A nanobody against the C2 domain of Copine-E

The target is the C2 domain of Copine-E from Dictyostelium discoideum. The site is a stretch of β-strands and adjoining loops, where isoleucines and a proline lie among charged and polar side chains.

Target sequence: QTGTIEIIAEEIQETGQNIILKLQGSKLDKKDLFSSDPFFKIFKSSANGNLLVYQSPVIKSNINPIYNPIIFKLEEFNGGDMFRELTFEFWDYDTIGDNDFIGSFKTTTDEILKGQVREFTL

The binder is a nanobody (VHH) of 118 residues.

Starting sequence: EVQLVESGGGLVQPGGSLTLSCAASGFTSSIPLMAWYRQAPGKKRELVAGVTSGGSTQYMDSVKGRFTISRDNAKNSVYLQMNSLRAEDTAVYYCAANTGSWDLDWYWGQGTLVTVSS

In silico complex, binder last:
């Protein structure tokens, strides 16, 4: 039942300050749901708790979502710290009630920028 | 053959406006991410604004509220409306496209010069 997330990220060399992040998921559903409308949030750790960095659009009725690439300024993404803890949370959007949590994983900018597709289990 | 062709640059006084256009050709499908970058003399190329095929936008802080990025998915064209121009906006502006492939391929135009001067 556990879904997986594949990420590839790269520093945009000609800019020197930006990364591009590409993310897709597989089997992002909960056992007792007919379908999922997945979206995700990225948080960075700070002294005062986790700060929201990004919230994705919802992809309707798709448990294998492919999100458009995202450009982040490095400072906004991780505060300039390649080893700052990042939390990726995945949610199932519900127009009527509260959104349902699918799963999460933790990583760092350093880990995801090693130039290869990284896979995480939710 | 993939090509990105910019137009709309020129000389403008501070406080003025310009619209940049970029036409993309040679792509077989909608381009997931199109963007404008700029490079001033002696500086690195920096992201000005980006827009996804789904319409999500992002802007560098110094242009928020002054610049607007938009696109026409049917034509694979991207536009940058620049208002309230300042001297520090002087740069060569480049259109950029990313196909979203895991190969991380960027395509760049030749650039169009914007000069903001009295």
């Amino acid at each position: 039942q556990t879904g997986t997330i594949e990420i590839i990220a790269e520093e945009i060399q000609e800019t020197g300050q930006n990364i591009i992040l590409k993310l897709q998921g597989s089997k992002l559903d909960k056992k007792d749901l007919f379908s999922s409308d997945p979206f995700f949030k990225i948080f960075k750790s700070s002294a005062n708790g986790n700060l929201l960095v990004y919230q994705s659009p919802v992809i309707k009725s798709n448990i294998n979502p492919i999100y458009n690439p995202i450009i982040f300024k490095l400072e906004e993404f991780n505060g300039g710290d390649m080893f700052r803890e990042l939390t990726f949370e995945f949610w199932d959007y519900d127009t009527i009630g509260d959104n349902d949590f699918i799963g999460s994983f933790k990583t760092t900018t350093d880990e995801i920028l090693k130039g290869q597709v990284r896979e995480f289990t939710l | 053959e993939v090509q990105l062709v910019e137009s709309g640059g020129g000389l403008v006084q501070p406080g003025g406006s310009l619209t940049l256009s970029c036409a993309a050709s040679g792509f077989t499908s909608s381009i997931p991410l199109m963007a404008w970058y700029r490079q001033a003399p002696g500086k690195k190329r920096e992201l000005v604004a980006g827009v996804t095929s789904g319409g999500s936008t992002q802007y560098m802080d110094s242009v928020k509220g002054r610049f607007t990025i938009s696109r026409d998915n049917a034509k694979n064209s991207v536009y940058l409306q620049m208002n309230s121009l300042r001297a520090e906006d002087t740069a060569v502006y480049y259109c950029a496209a990313n196909t979203g492939s895991w190969d991380l391929d960027w395509y760049w135009g030749q650039g169009t010069l914007v000069t903001v001067s009295s």

Every structure and binding outcome here comes from computation, not experiment. Numbering is sequential along each chain and follows no antibody scheme. Mutations are always in the binder, and each design is compared with the parent sequence, meaning the best one so far.

1. Leu104Trp enlarges a CDR3 residue that rests against target Ile8, Glu10 and Lys22. Judged against the parent sequence, it confers diminished predicted binding. No reliable bound arrangement emerges, so new contacts cannot be assigned, but the indole may be too bulky for a space that accommodates leucine.

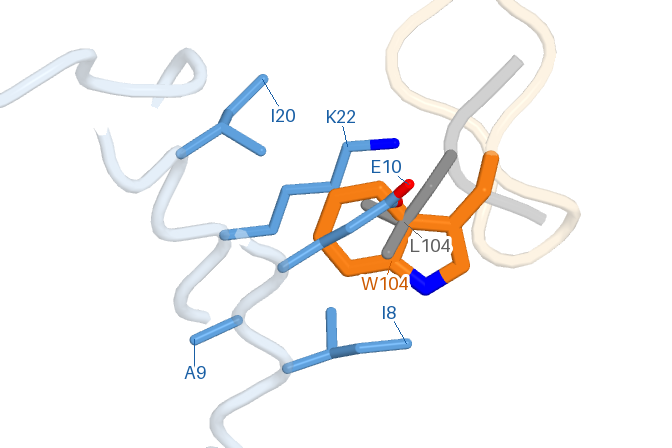
Leu104Trp near target Ile8, Glu10 and Lys22, with the old side chain gray, the new one orange and target residues blue. These views use one predicted model apiece and draw its polar contacts as dashes; the description keeps to bonds found in a majority of the models.

2. Thr52Asn and Gly54Ser alter CDR2, where the threonine lies against target Asn68 and the glycine only grazes it. The computed outcome is negative for binding. The complex is too uncertain to explain why, and the effects of the two mutations cannot be separated.

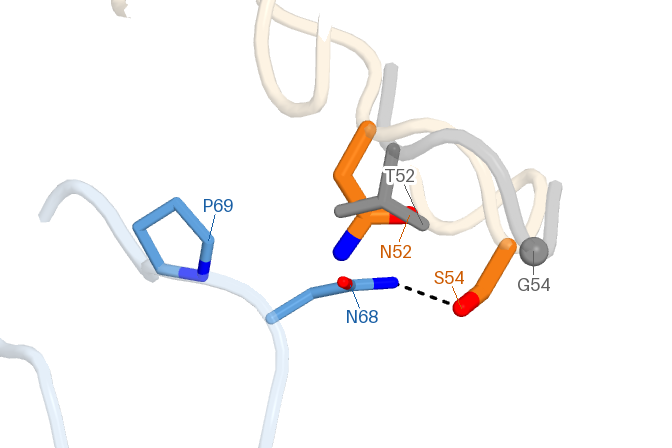
Thr52Asn and Gly54Ser beside target Asn68 and Pro69.

3. Gln58Phe replaces a CDR2 glutamine that touches target Ile71 and hydrogen-bonds to its backbone. It would seem to leave predicted affinity lower. The ring's placement is unsettled, but a phenyl group cannot make that hydrogen bond, which plausibly costs more than added hydrophobic surface repays.

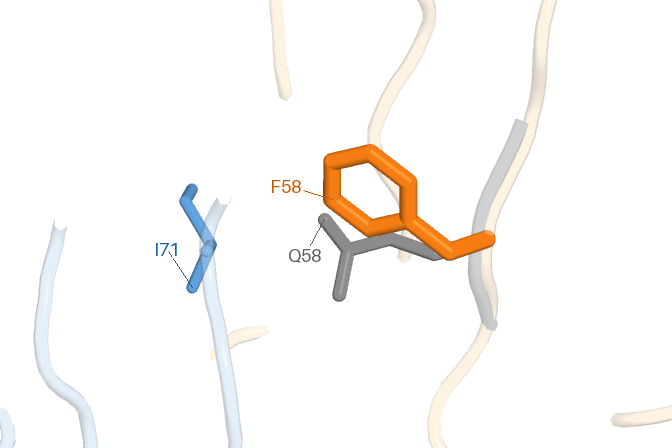
Gln58Phe near target Ile71, overlaid on the parent's pose.

4. Leu33Asp puts a carboxylate in CDR1, where leucine meets target Pro69 and Ile71. Binding drops, per the model. No dependable pose results, and a likely cause is the cost of stripping water from a charge to set it against nonpolar side chains.

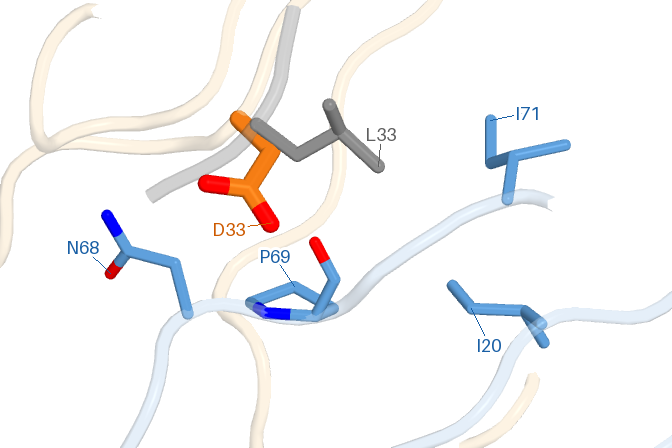
Leu33Asp near target Ile20, Pro69 and Ile71, overlaid on the parent's pose.

5. Leu33Pro comes with Asn98Gly. The leucine contacts target Pro69 and Ile71, while the CDR3 asparagine touches target Ile20 and hydrogen-bonds to target Lys22. Relative to the parent sequence, the pair confers weaker modelled binding. The geometry is unresolved. Proline restricts the backbone and glycine removes the bonding side chain, so either could be responsible.

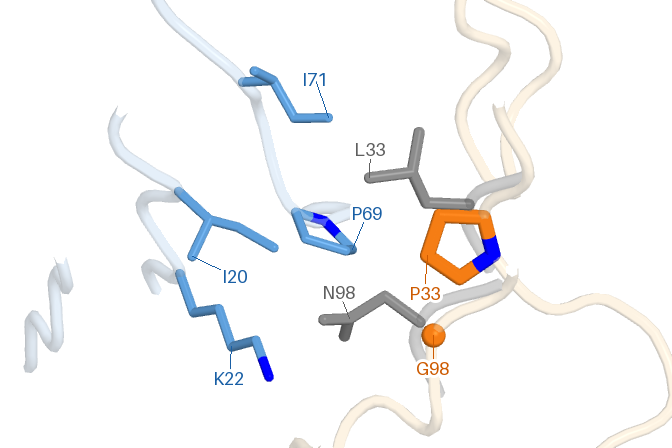
Leu33Pro and Asn98Gly on the parent's pose, with target Ile20, Lys22, Pro69 and Ile71.

6. Trp106Arg changes the CDR3 residue that covers target Ile12, Ile20 and Ile71. Computed against the parent sequence, the result is unfavorable for binding. Arginine's contacts cannot be read with confidence, but its charged tip is presumably a poor substitute for a broad ring over clustered isoleucines.

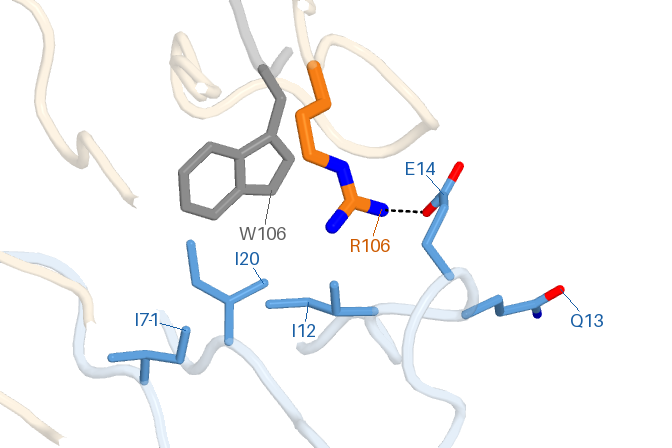
Trp106Arg with target Ile12, Glu14, Ile20 and Ile71.

7. Ser101Trp and Trp102Gln move a tryptophan one place along CDR3. In the parent sequence, Ser101 makes a backbone hydrogen bond to target Lys22, and Trp102 lies against target Ile8, Lys22, Gln24 and Val117. The pair appears to leave predicted affinity lower. No clear pose emerges. Neighboring side chains often point in different directions, so the new ring may not replace the old, though neither mutation is isolated.

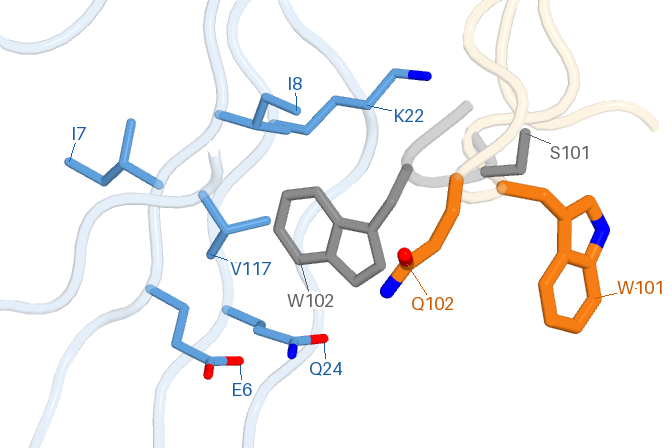
Ser101Trp and Trp102Gln on the parent's pose, with target Ile8, Lys22, Gln24 and Val117.

8. Trp102Ala trims to a methyl group the side chain touching target Ile8, Lys22, Gln24 and Val117. Modelled binding falls. Although the variant has no trustworthy placement, this single change suggests that the indole's wide packing surface matters in itself.

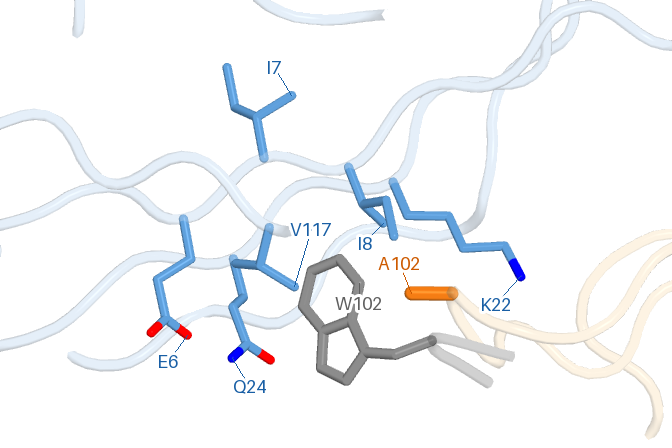
Trp102Ala on the parent's pose, with target Ile8, Lys22, Gln24 and Val117.

9. Trp102Pro offers that same target patch a small aliphatic ring in place of the indole. Judged against the parent sequence, it confers reduced predicted binding. Its contacts are undetermined, but proline probably lacks the necessary reach, as alanine does, and may also distort the loop.

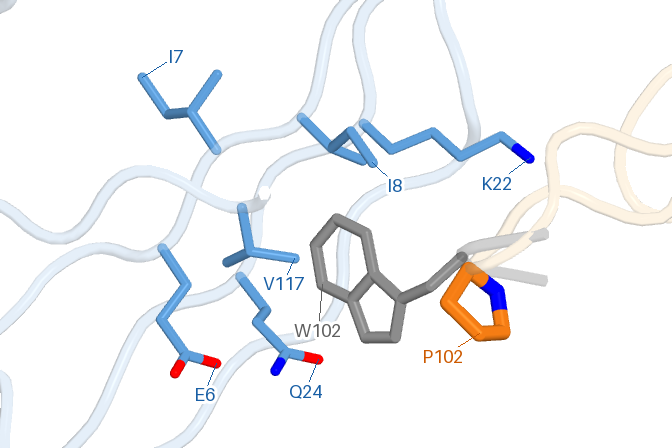
Trp102Pro on the parent's pose, with target Ile8, Lys22, Gln24 and Val117.

10. Thr52Phe sets an aromatic ring where threonine touches target Asn68. The computed outcome is negative for binding. The model settles on no convincing complex, perhaps because a large nonpolar group fits badly beside this polar loop residue.

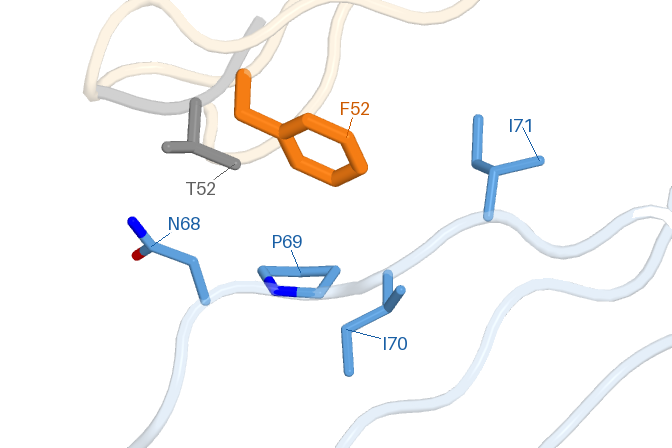
Thr52Phe with target Asn68, Pro69, Ile70 and Ile71.

11. Leu104His replaces the leucine lying against target Ile8, Glu10 and Lys22. It would seem that expected affinity ends up lower. No firm contacts can be assigned. With both histidine and tryptophan disfavored, this position may prefer an aliphatic shape to a flat ring.

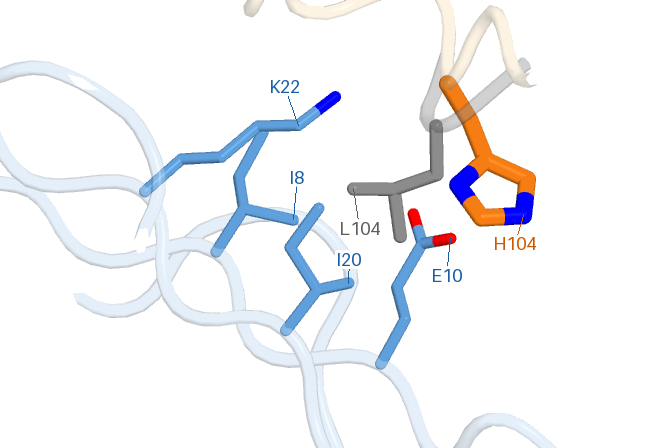
Leu104His with target Ile8, Glu10, Ile20 and Lys22.

12. Thr52Asp exchanges the threonine against target Asn68 for a short acidic residue. Binding rises, per the model, and the mutation joins the parent sequence. The aspartate has no consistent target partner. Elsewhere, binder Pro32 now touches target Asn68, binder Lys44 meets target Glu14, and binder Lys64 approaches the like-charged target Lys73. Binder Tyr37 leaves target Thr15, binder Arg45 loses its salt bridge to target Glu14, and binder Asp61 is no longer near the like-charged target Glu76. These mixed changes do not clearly explain the gain.

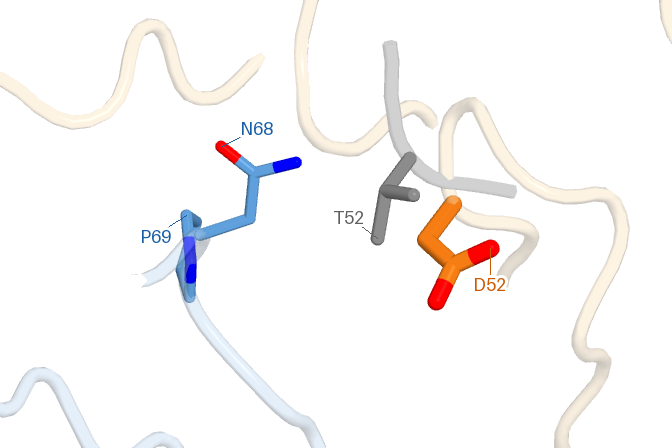
Thr52Asp beside target Asn68 and Pro69.

13. Trp102Ala is paired with Leu104Asn. In the new parent sequence, the tryptophan spans target Glu6, Ile7, Ile8, Lys22, Leu23 and Gln24, and the leucine touches target Ile8 and Glu10. The pair confers greatly diminished predicted binding. No reliable pose remains, plausibly because neighboring hydrophobic contacts vanish together. Trp102Ala alone is tested on a different parent, so the share due to Leu104Asn is unknown.

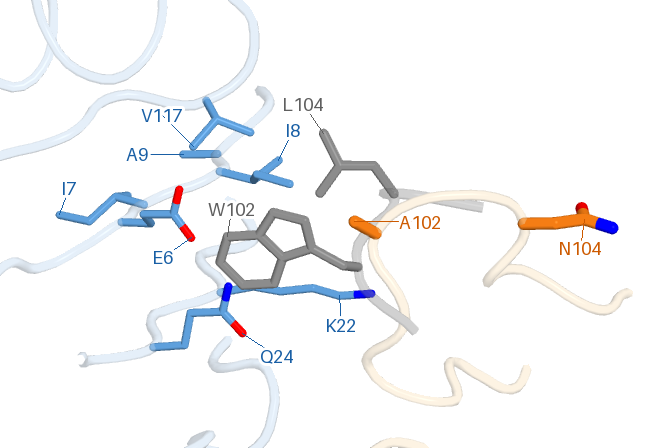
Trp102Ala and Leu104Asn on the parent's pose, with target Glu6, Ile8, Lys22 and Gln24.

14. Leu33Trp enlarges the side chain facing target Pro69 and Ile71. Computed against the parent sequence, the effect on binding is negative. The ring's position is uncertain, but crowding is a reasonable guess: hydrophobicity alone does not seem to suffice here.

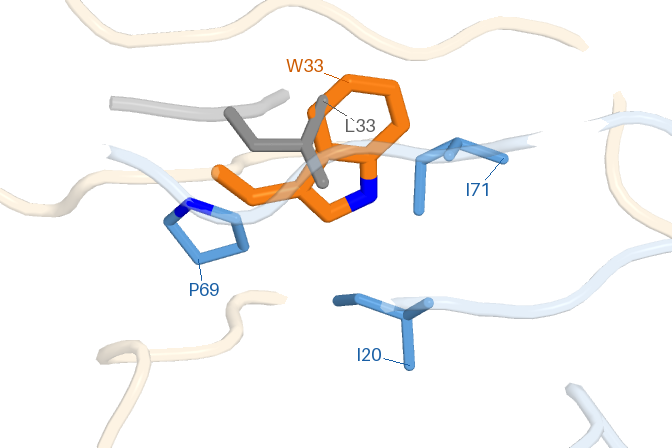
Leu33Trp with target Ile20, Pro69 and Ile71.

15. Trp102Ser puts a small polar residue where the indole bridges target Glu6 to Ile8 and Lys22 to Gln24. It appears to leave predicted affinity far lower. The binder cannot be placed with confidence, and serine is probably much too short to cover both strands.

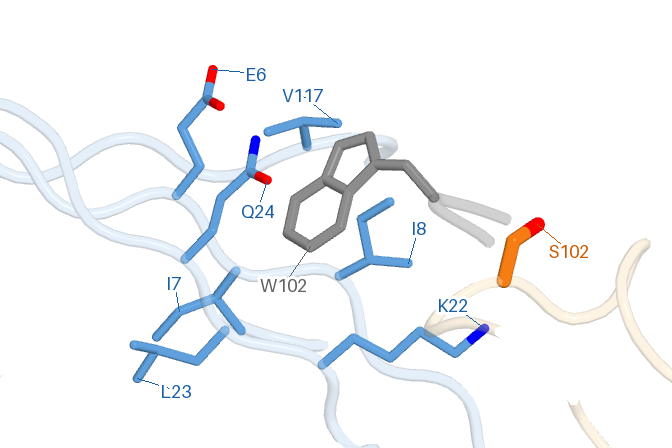
Trp102Ser on the parent's pose, with target Glu6, Ile8, Lys22 and Gln24.

16. Leu33Val shortens the residue against target Pro69 and Ile71, while Trp102His shrinks the ring lying across the strands that carry target Ile8 and Lys22. Binding drops sharply, per the model. The new contacts are unresolved and either mutation may contribute, although the loss fits the pattern of other smaller residues at binder position 102.

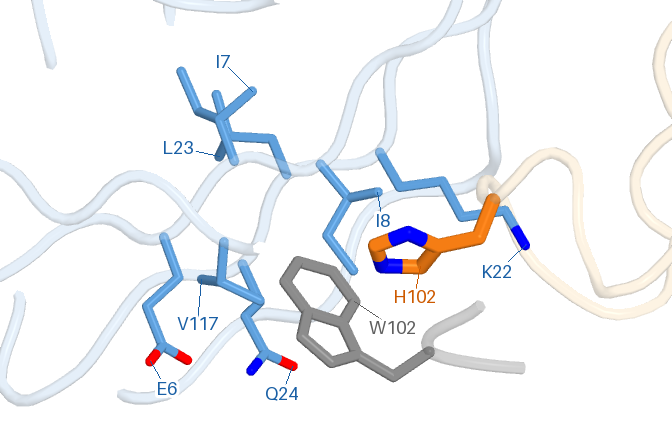
Trp102His on the parent's pose, with target Glu6, Ile8, Lys22 and Gln24.

17. Gly54Asp and Asn98Asp add acidic groups to CDR2 and CDR3. The glycine has no persistent target contact, and the asparagine hydrogen-bonds to target Lys22. Judged against the parent sequence, the pair confers improved predicted binding, and both mutations are carried forward. Binder Asp98 forms a salt bridge with target Lys22 and touches target Pro69, whereas binder Asp54 only brushes target Pro57. Giving the lysine an oppositely charged partner of asparagine's size is an attractive explanation, but no design tests either mutation alone.

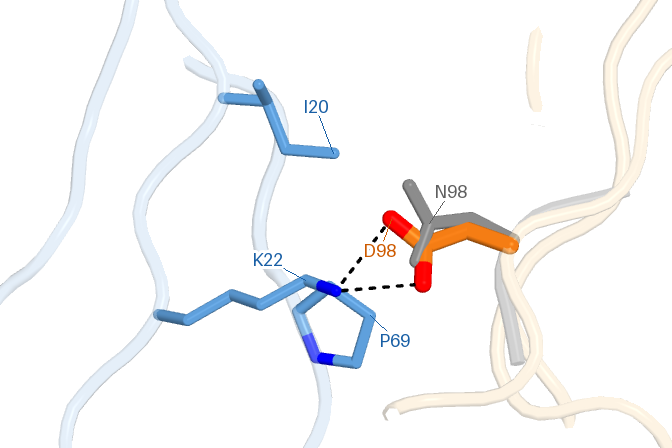
Asn98Asp with target Ile20, Lys22 and Pro69.

18. Pro32Asn replaces a CDR1 proline that rests on target Asn68 and Pro69. The computed outcome is positive for binding, and the mutation is kept. The asparagine retains the contact with target Pro69, and the nanobody shifts on the target. Binder Tyr37 now touches target Thr15 and hydrogen-bonds to target Asn18, while binder Lys44 reaches target Thr15 and gives up a salt bridge to target Glu14. Binder Leu47 loses contact with target Ile12, and binder Ser53 loses a hydrogen bond to target Asn68. Releasing proline's backbone constraint may allow better overall seating, since the local contacts do not account for the gain.

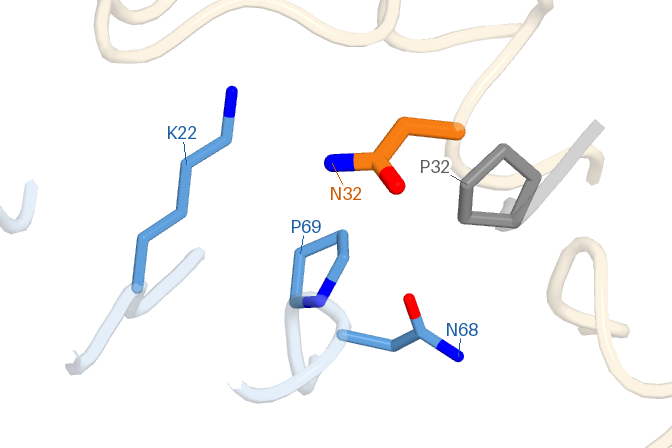
Pro32Asn with target Lys22, Asn68 and Pro69.

The best design overall carries Pro32Asn, Thr52Asp, Gly54Asp and Asn98Asp. Its predicted binding is far better than that of the starting sequence, and its interface is modelled with moderate confidence.

Final sequence: EVQLVESGGGLVQPGGSLTLSCAASGFTSSINLMAWYRQAPGKKRELVAGVDSDGSTQYMDSVKGRFTISRDNAKNSVYLQMNSLRAEDTAVYYCAADTGSWDLDWYWGQGTLVTVSS

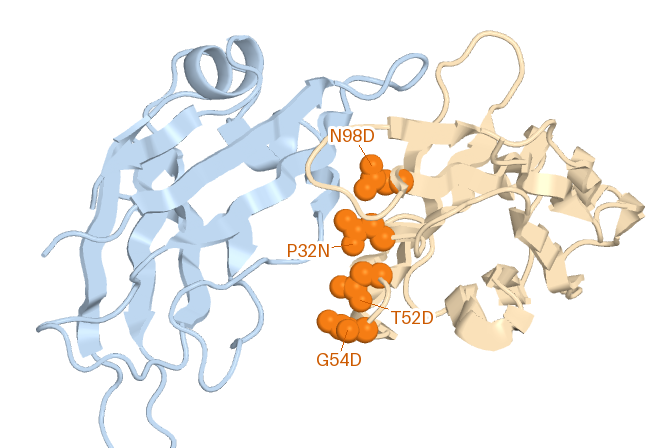
The final complex, with the target pale blue, the binder pale orange and side chains that differ from the start as orange spheres.

Against this target, the predictions favor a hydrophobic core with closely matched side-chain sizes. Binder Trp102 spans the strands bearing target Ile8 and Lys22, and every design that replaces it fares worse. Binder Trp106 covers target Ile12, Ile20 and Ile71. Leucine suits binder position 104, over target Ile8 to Glu10, and position 33, against target Pro69 and Ile71.

Around that core, the predictions favor polar partners. Binder Gln58 bonds to the backbone of target Ile71, and binder Asp98 pairs with target Lys22, which also bonds to the backbone of binder Ser101 and Asp103. In the final model, binder Asp52 and Asp54 both hydrogen-bond to target Asn68, though the benefit of Asp54 and Asp98 is known only jointly. Asparagine is preferred to proline at binder position 32, in a pose that sets framework Tyr37, Lys44, Arg45 and Trp108 along the target loop from Glu14 to Gly16.

The predictions argue against shrinking binder Trp102, placing aspartate at position 33 or arginine at 106, and introducing aromatic rings at 33, 52, 58 or 104.